Interviewer: The target is a DUF1273 domain-containing protein: MTADLSPVRVGITGHIYLTPATERLVDDALRAELRRISDRPVRGVTCLAGGADQIFARAVLALGGAYEVILPAGDYRARAIRPADRAAFEDLLGRAVEVVHTGHPNAGTDAYVAANRLLLDRVQRLLAVWDGQPGCHAAATDRTVRMALRRGIPTTVLWPEGAQRAEVPPGG

The starting minibinder is: GKELTPEEMDRLWDLQFDYATAVAKNKSEEEKERLYQEFLRELEAANPLQESIDHFFRPLDIFLAQQ

In silico complex, binder last:
């Protein structure tokens, strides 16, 4: 028996727009992977974006864990959290054991890069809910996976069979 | 061997990532082999110091072990 009883620190990155069927598949995959990573509840690190991040946060809590939230920007809720996700965002944020701010006032590439770097500085492993395609927006999942790879952070890519991204709303 | 330029590093990291992604996505054996050989060819052509070679393979091995 080791003397180190600290929880494994697990970060999340992943797609926001997932079909409802895919959200269920991702939830199952995240719970299975969290159990595989550790016999004990983990310490999660998340930005609480819609989709993968919020599914992860719920899975961590369901398995008896706790999580920290990184807020990329002062206007993050307004700029990045879909209206349909905001009630859940506020609830999950209120349940965080720690909230860390990047210090950026406004959302944008620099803010999201800072958040990704801060997340990776705080984790021992990364879970990526990612279809494997190159990103086409500033906070794309592929950028975080690439950074984790370069840093030697153990990263599991999760895209269950049958998973599909949902359509992204026009203009955004 | 030599120290890699920033441009050589970026190119090699792109090739490494393409291969890693192909493995994570369970692409065909043919595509994975093609990407791996492309990465190896570019790495060899850059004539890197052994430390630089290890710098690419150690993180790659860690990533692949998770898939």
């Amino acid at each position: 028996m080791t003397a180190d009883l600290s929880p494994v620190r697990v970060g999340i990155t992943g797609h926001i727009y997932l079909t409802p069927a895919t959200e269920r598949l991702v939830d199952d995959a995240l719970r299975a992977e969290l159990r595989r990573i550790s016999d004990r509840p983990v310490r999660g690190v998340t930005c609480l974006a819609g989709g993968a991040d919020q599914i992860f946060a719920r899975a961590v809590l369901a398995l008896g864990g706790a999580y920290e939230v990184i807020l990329p920007a002062g206007d993050y809720r307004a700029r990045a959290i879909r209206p349909a996700d905001r009630a859940a965002f506020e609830d999950l944020l209120g349940r965080a054991v720690e909230v860390v701010h990047t210090g950026h006032p406004n959302a944008g590439t620099d803010a999201y890069v800072a958040a990704n770097r801060l997340l990776l500085d705080r984790v021992q492993r990364l879970l990526a809910v990612w279809d494997g395609q190159p990103g086409c927006h500033a906070a794309a999942t592929d950028r975080t996976v690439r950074m984790a790879l370069r840093r030697g952070i153990p990263t599991t890519v999760l895209w269950p069979e049958g998973a599909q991204r949902a359509e992204v709303p026009p203009g955004g | 061997g030599k120290e890699l330029t920033p441009e050589e590093m970026d190119r090699l990291w792109d090739l490494q990532f393409d291969y890693a992604t192909a493995v994570a996505k369970n692409k065909s054996e043919e595509e994975k082999e093609r990407l791996y050989q492309e990465f190896l060819r570019e790495l060899e052509a850059a004539n890197p110091l052994q430390e630089s070679i290890d710098h690419f393979f150690r993180p790659l091995d860690i990533f692949l072990a998770q898939q």

Every structure and binding outcome here is a computational prediction, not a measurement.

Would a binder with T21V and L60F outcompete the starting design, our first reference?

Designer: No, it is predicted to lose badly. T21, on helix 1, rests against target W130, while L60, on helix 3, grazes target L149. With both swaps, the binder has no reliable placement, and this step cannot tell us which is responsible.

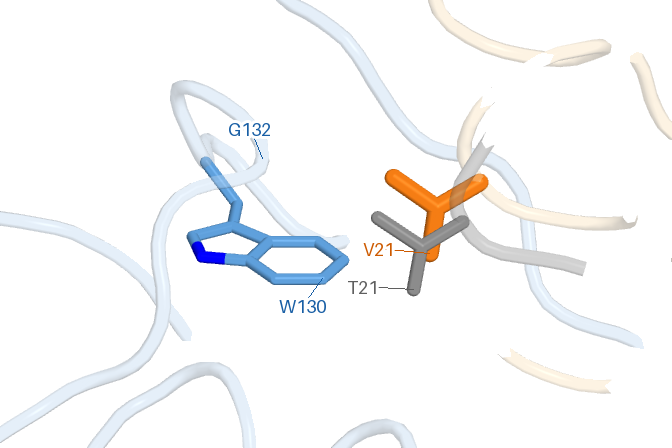
T21V near target W130 and G132, with the old side chain gray, the new one orange and target residues blue. Dashes in these pictures mark polar contacts in a single prediction; the text counts only contacts that most of the models share.

Interviewer: Does the Q66N variant bind more tightly than the reference?

Designer: Yes, more tightly in the prediction. On helix 3, glutamine hydrogen-bonds to target R125 and lies against P154 and T155. The shorter asparagine keeps R125 and P154, so its amide may fit more neatly, though no new contact explains the gain. Q66N joins the reference.

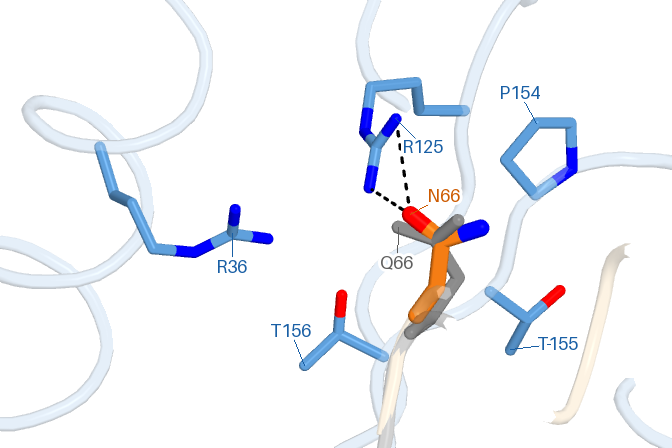
Q66N with target R125, P154, T155 and T156.

Interviewer: Can I order P59A without worrying about losing binding?

Designer: No, predicted binding drops sharply. The helix 3 proline sits against target L149, and the alanine variant finds no convincing binding position. The ring may supply packing or local shape that this particular reference needs.

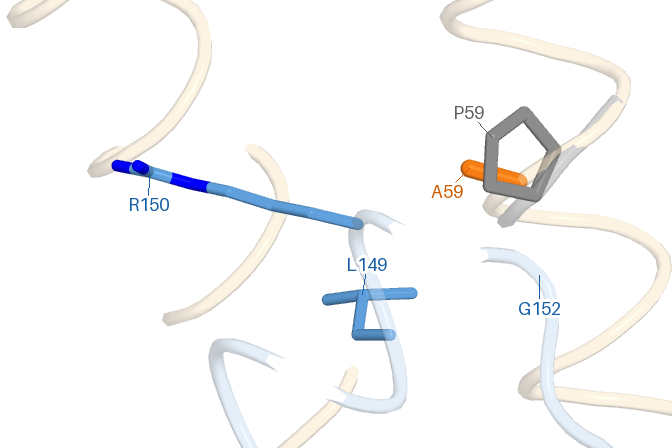
P59A laid onto the earlier design's pose, near target L149, R150 and G152.

Interviewer: In the model, does T21V alone tighten or loosen the complex?

Designer: Neither, so T21 stays. Valine has much the same shape as threonine and also meets target W130, suggesting the hydroxyl is dispensable. That points to L60F, alone or in combination, as the trouble in the first step.

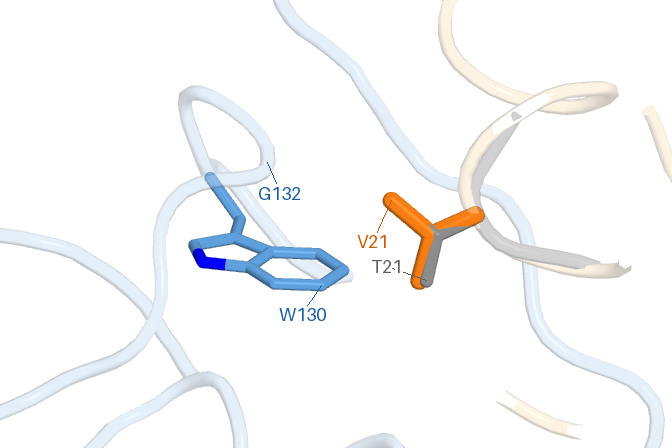
T21V beside target W130 and G132.

Interviewer: Would the Q16L variant outcompete the reference?

Designer: Plausibly not; the predictions look evenly matched. This helix 1 position loses its contact with target L149, but binder W13 picks that residue up. Binder D10 also gains a backbone hydrogen bond with target R146 and a salt bridge with R150. The changes may offset each other, and Q16 stays.

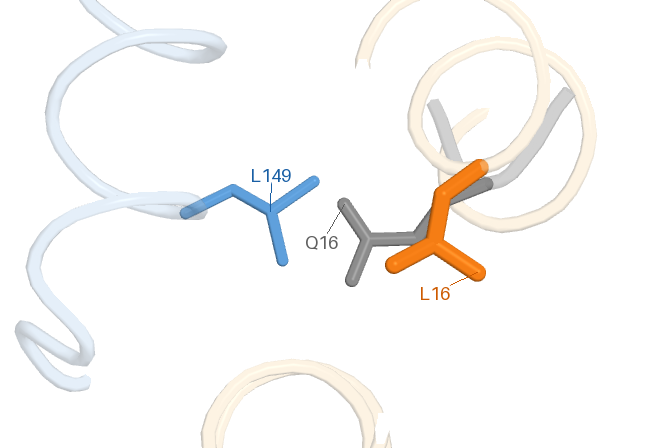
Q16L beside target L149.

Interviewer: With F17Q and K25N together, does the binder hold more tightly?

Designer: No, far less tightly in the model. On helix 1, F17 lies against target V145 and R146, and K25 against the target loop at D131 and G132. The variant has no dependable pose. Trading an aromatic ring and a long side chain for polar amides plausibly costs packing, but neither swap is isolated.

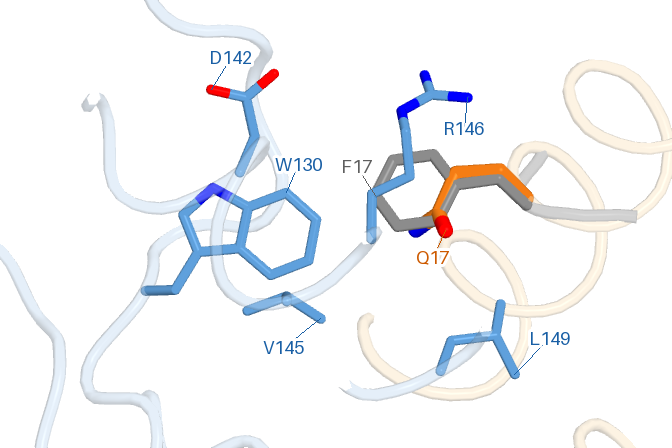
F17Q laid onto the earlier design's pose, among target W130, V145, R146 and L149.

Interviewer: Can I order Q67L and expect to keep binding?

Designer: No, binding is predicted to fall steeply. Q67, at the binder's tail, hydrogen-bonds to the backbone of target strand residues T155 and V157. Leucine's side chain cannot make those bonds, which may be why the variant cannot be placed with confidence.

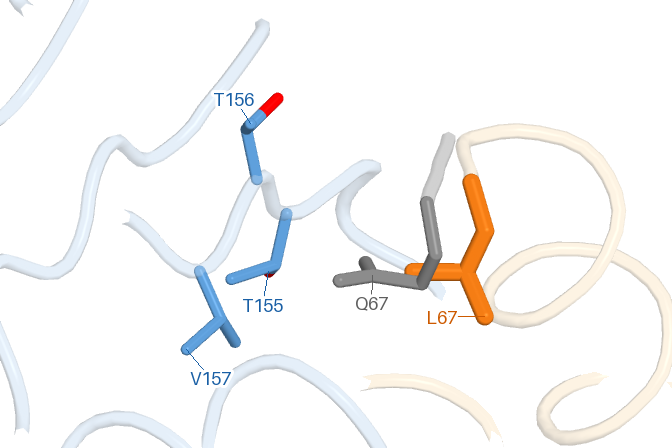
Q67L beside target T155, T156 and V157.

Interviewer: Does Q16I tighten or loosen the modelled complex?

Designer: Neither. Isoleucine only brushes target L149, where glutamine packs. Meanwhile binder D10 gains a backbone hydrogen bond with target R146, and binder F17 reaches target D142. Position 16 appears tolerant, and the reference stands.

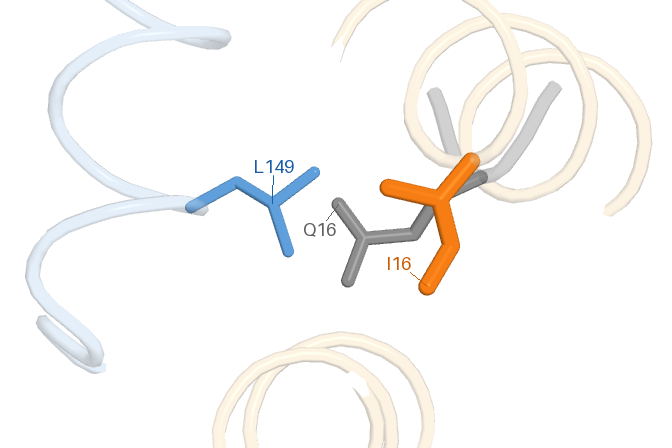
Q16I beside target L149.

Interviewer: Would the K25F variant outcompete the reference?

Designer: Yes, it is predicted to. Lysine touches target D131 and G132; phenylalanine keeps both and adds W130 and V157. Binder F63 also gains target V145. An uncharged ring plausibly suits the tryptophan and valine better than lysine does. K25F is carried forward.

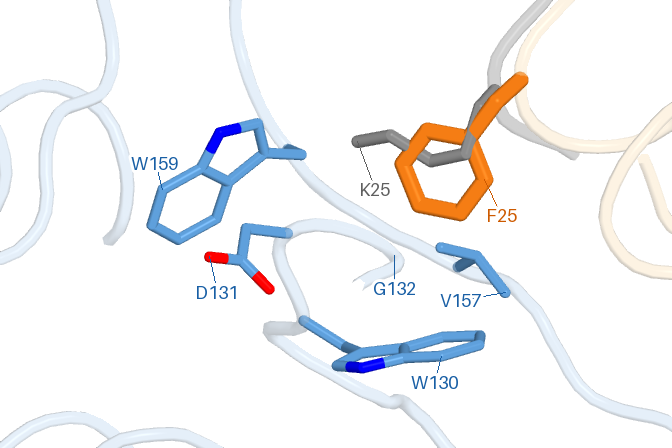
K25F among target W130, D131, G132, V157 and W159.

Interviewer: Does the A20R variant bind more tightly?

Designer: No, the prediction is much weaker binding. A20, on helix 1, just skims target L149, and with arginine no credible pose emerges. There may be too little room for a long, charged side chain beside that leucine.

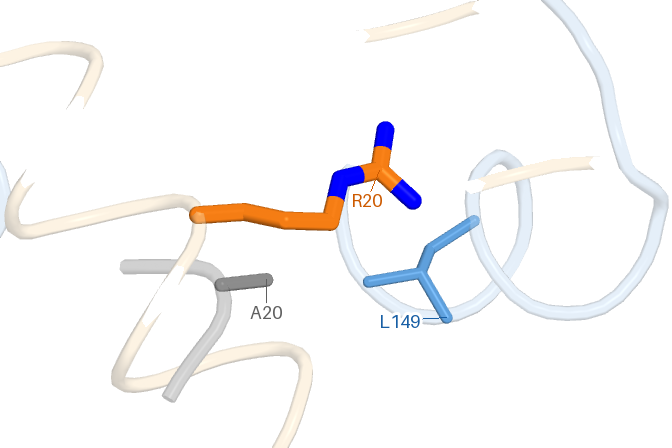
A20R beside target L149.

Interviewer: Can I order M9R with P59I without risking binding?

Designer: Yes, predicted binding improves, and both enter the reference. Position 9, on helix 1, has no lasting target contact either way. In the outgoing reference, P59 only grazes target L149, R150 and G152, whereas isoleucine settles against R150 and G152. Binder Q16 loses target L149, and binder F63 loses target V145. The new packing may help, but the credit belongs to the pair.

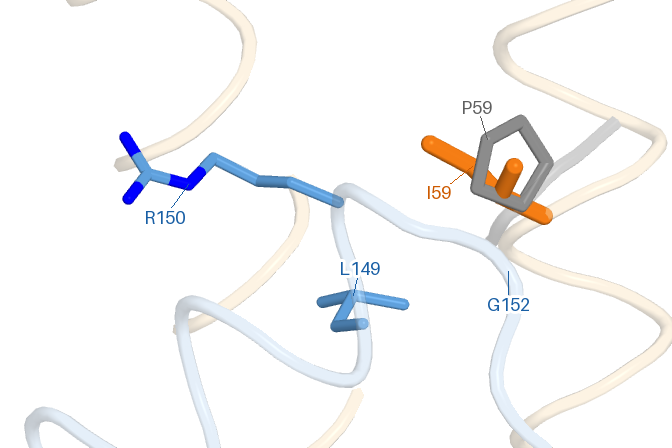
P59I near target L149, R150 and G152.

Interviewer: In the model, does L60P tighten or loosen the complex?

Designer: It loosens it greatly. The light touch on target L149 disappears and the binder shifts. Binder W13 and I62 gain target L149, and I62 makes a backbone hydrogen bond with target T155. However, binder A24 loses target V157, and binder I59 loses target R150 and G152. Proline lacks a backbone NH and may distort helix 3 here.

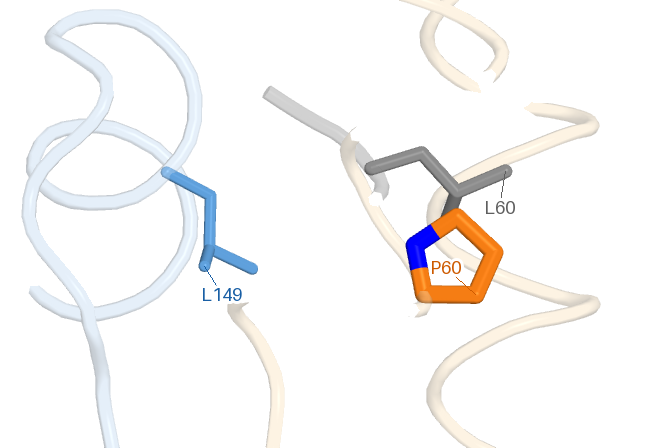
L60P beside target L149.

Interviewer: Would a variant with F57K and I59A outcompete the reference?

Designer: Yes, the prediction favors it, and both swaps are kept. Position 57, on helix 3, has no persistent target contact before or after. A59 meets target L149 in place of isoleucine's R150 and G152, and binder H55 gains a hydrogen bond to the backbone of target R150. Since P59A fares so poorly in an earlier reference, alanine's value apparently depends on the surrounding sequence. The contacts do not show why.

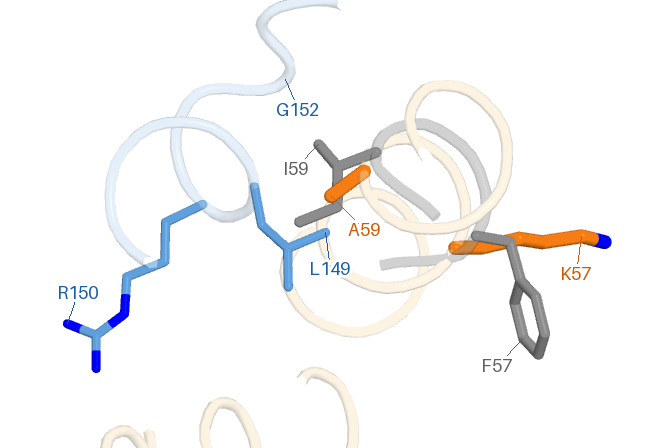
I59A and F57K with target L149, R150 and G152.

Interviewer: Does T21V make this reference bind more tightly?

Designer: No, about as tightly in the model. Valine again preserves the contact with target W130, although binder A24 loses target V157. T21 remains.

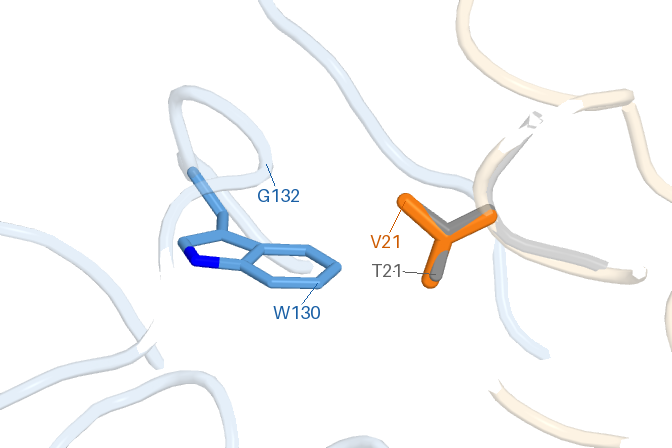
T21V near target W130 and G132.

Interviewer: Can I order F25M without worrying about binding?

Designer: Yes, binding is expected to hold steady. Here F25 contacts target W130, D131, G132, V157 and W159; methionine gives up W130 and V157. Perhaps in compensation, binder T21 reaches target G132, binder F17 reaches target D142, and binder D10 gains a backbone hydrogen bond with target R146. F25 stays.

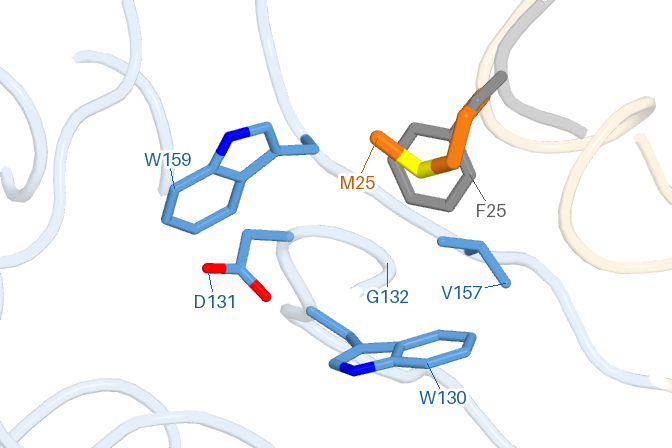
F25M among target W130, D131, G132, V157 and W159.

Interviewer: Does D14W tighten or loosen the computed complex?

Designer: Neither, so D14 stays. This helix 1 position exchanges a salt bridge with target R146 for packing against R143 and R146. Binder D10 gains a salt bridge and a backbone hydrogen bond with R146, possibly covering for the lost charge. Binder F17 gains target D142, while binder A24 and F63 lose target V157, and binder N66 loses its backbone hydrogen bond with target T156.

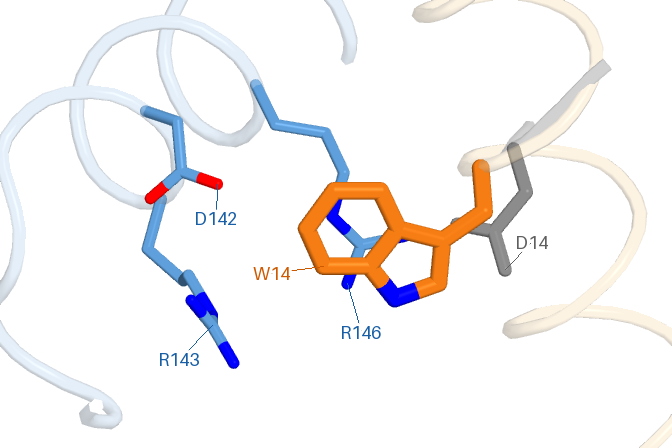
D14W near target D142, R143 and R146.

Interviewer: Which design comes out best?

Designer: The one with M9R, K25F, F57K, P59A and Q66N, predicted to bind far better than the start: GKELTPEERDRLWDLQFDYATAVAFNKSEEEKERLYQEFLRELEAANPLQESIDHFKRALDIFLANQ

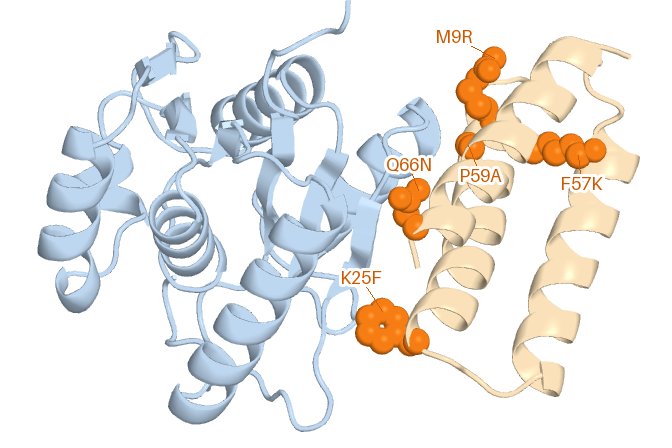
The whole final complex, target pale blue and binder pale orange, with side chains that differ from the start as orange spheres.

Interviewer: What does this target want from a binder?

Designer: The predictions favor a hydrophobic core with polar edges. Binder W13, F17, A24, I62 and F63 cover the target surface around W130, V145, L149, P154 and V157. Binder position 25 does well with a large nonpolar side chain, phenylalanine or methionine, and 21 with threonine or valine.

At the edges, binder D10 and D14 offer acids to target R150 and R146, though 14 accepts tryptophan. Binder H55 bonds to the target backbone, and the amides of binder N66 and Q67 engage target R125 and the T155–V157 strand.

On the binder, the predictions disfavor arginine at 20, leucine at 67, proline and probably phenylalanine at 60, and polar amides at 17 and 25 together. Position 16 is forgiving, while 59 is best judged together with the rest of the sequence.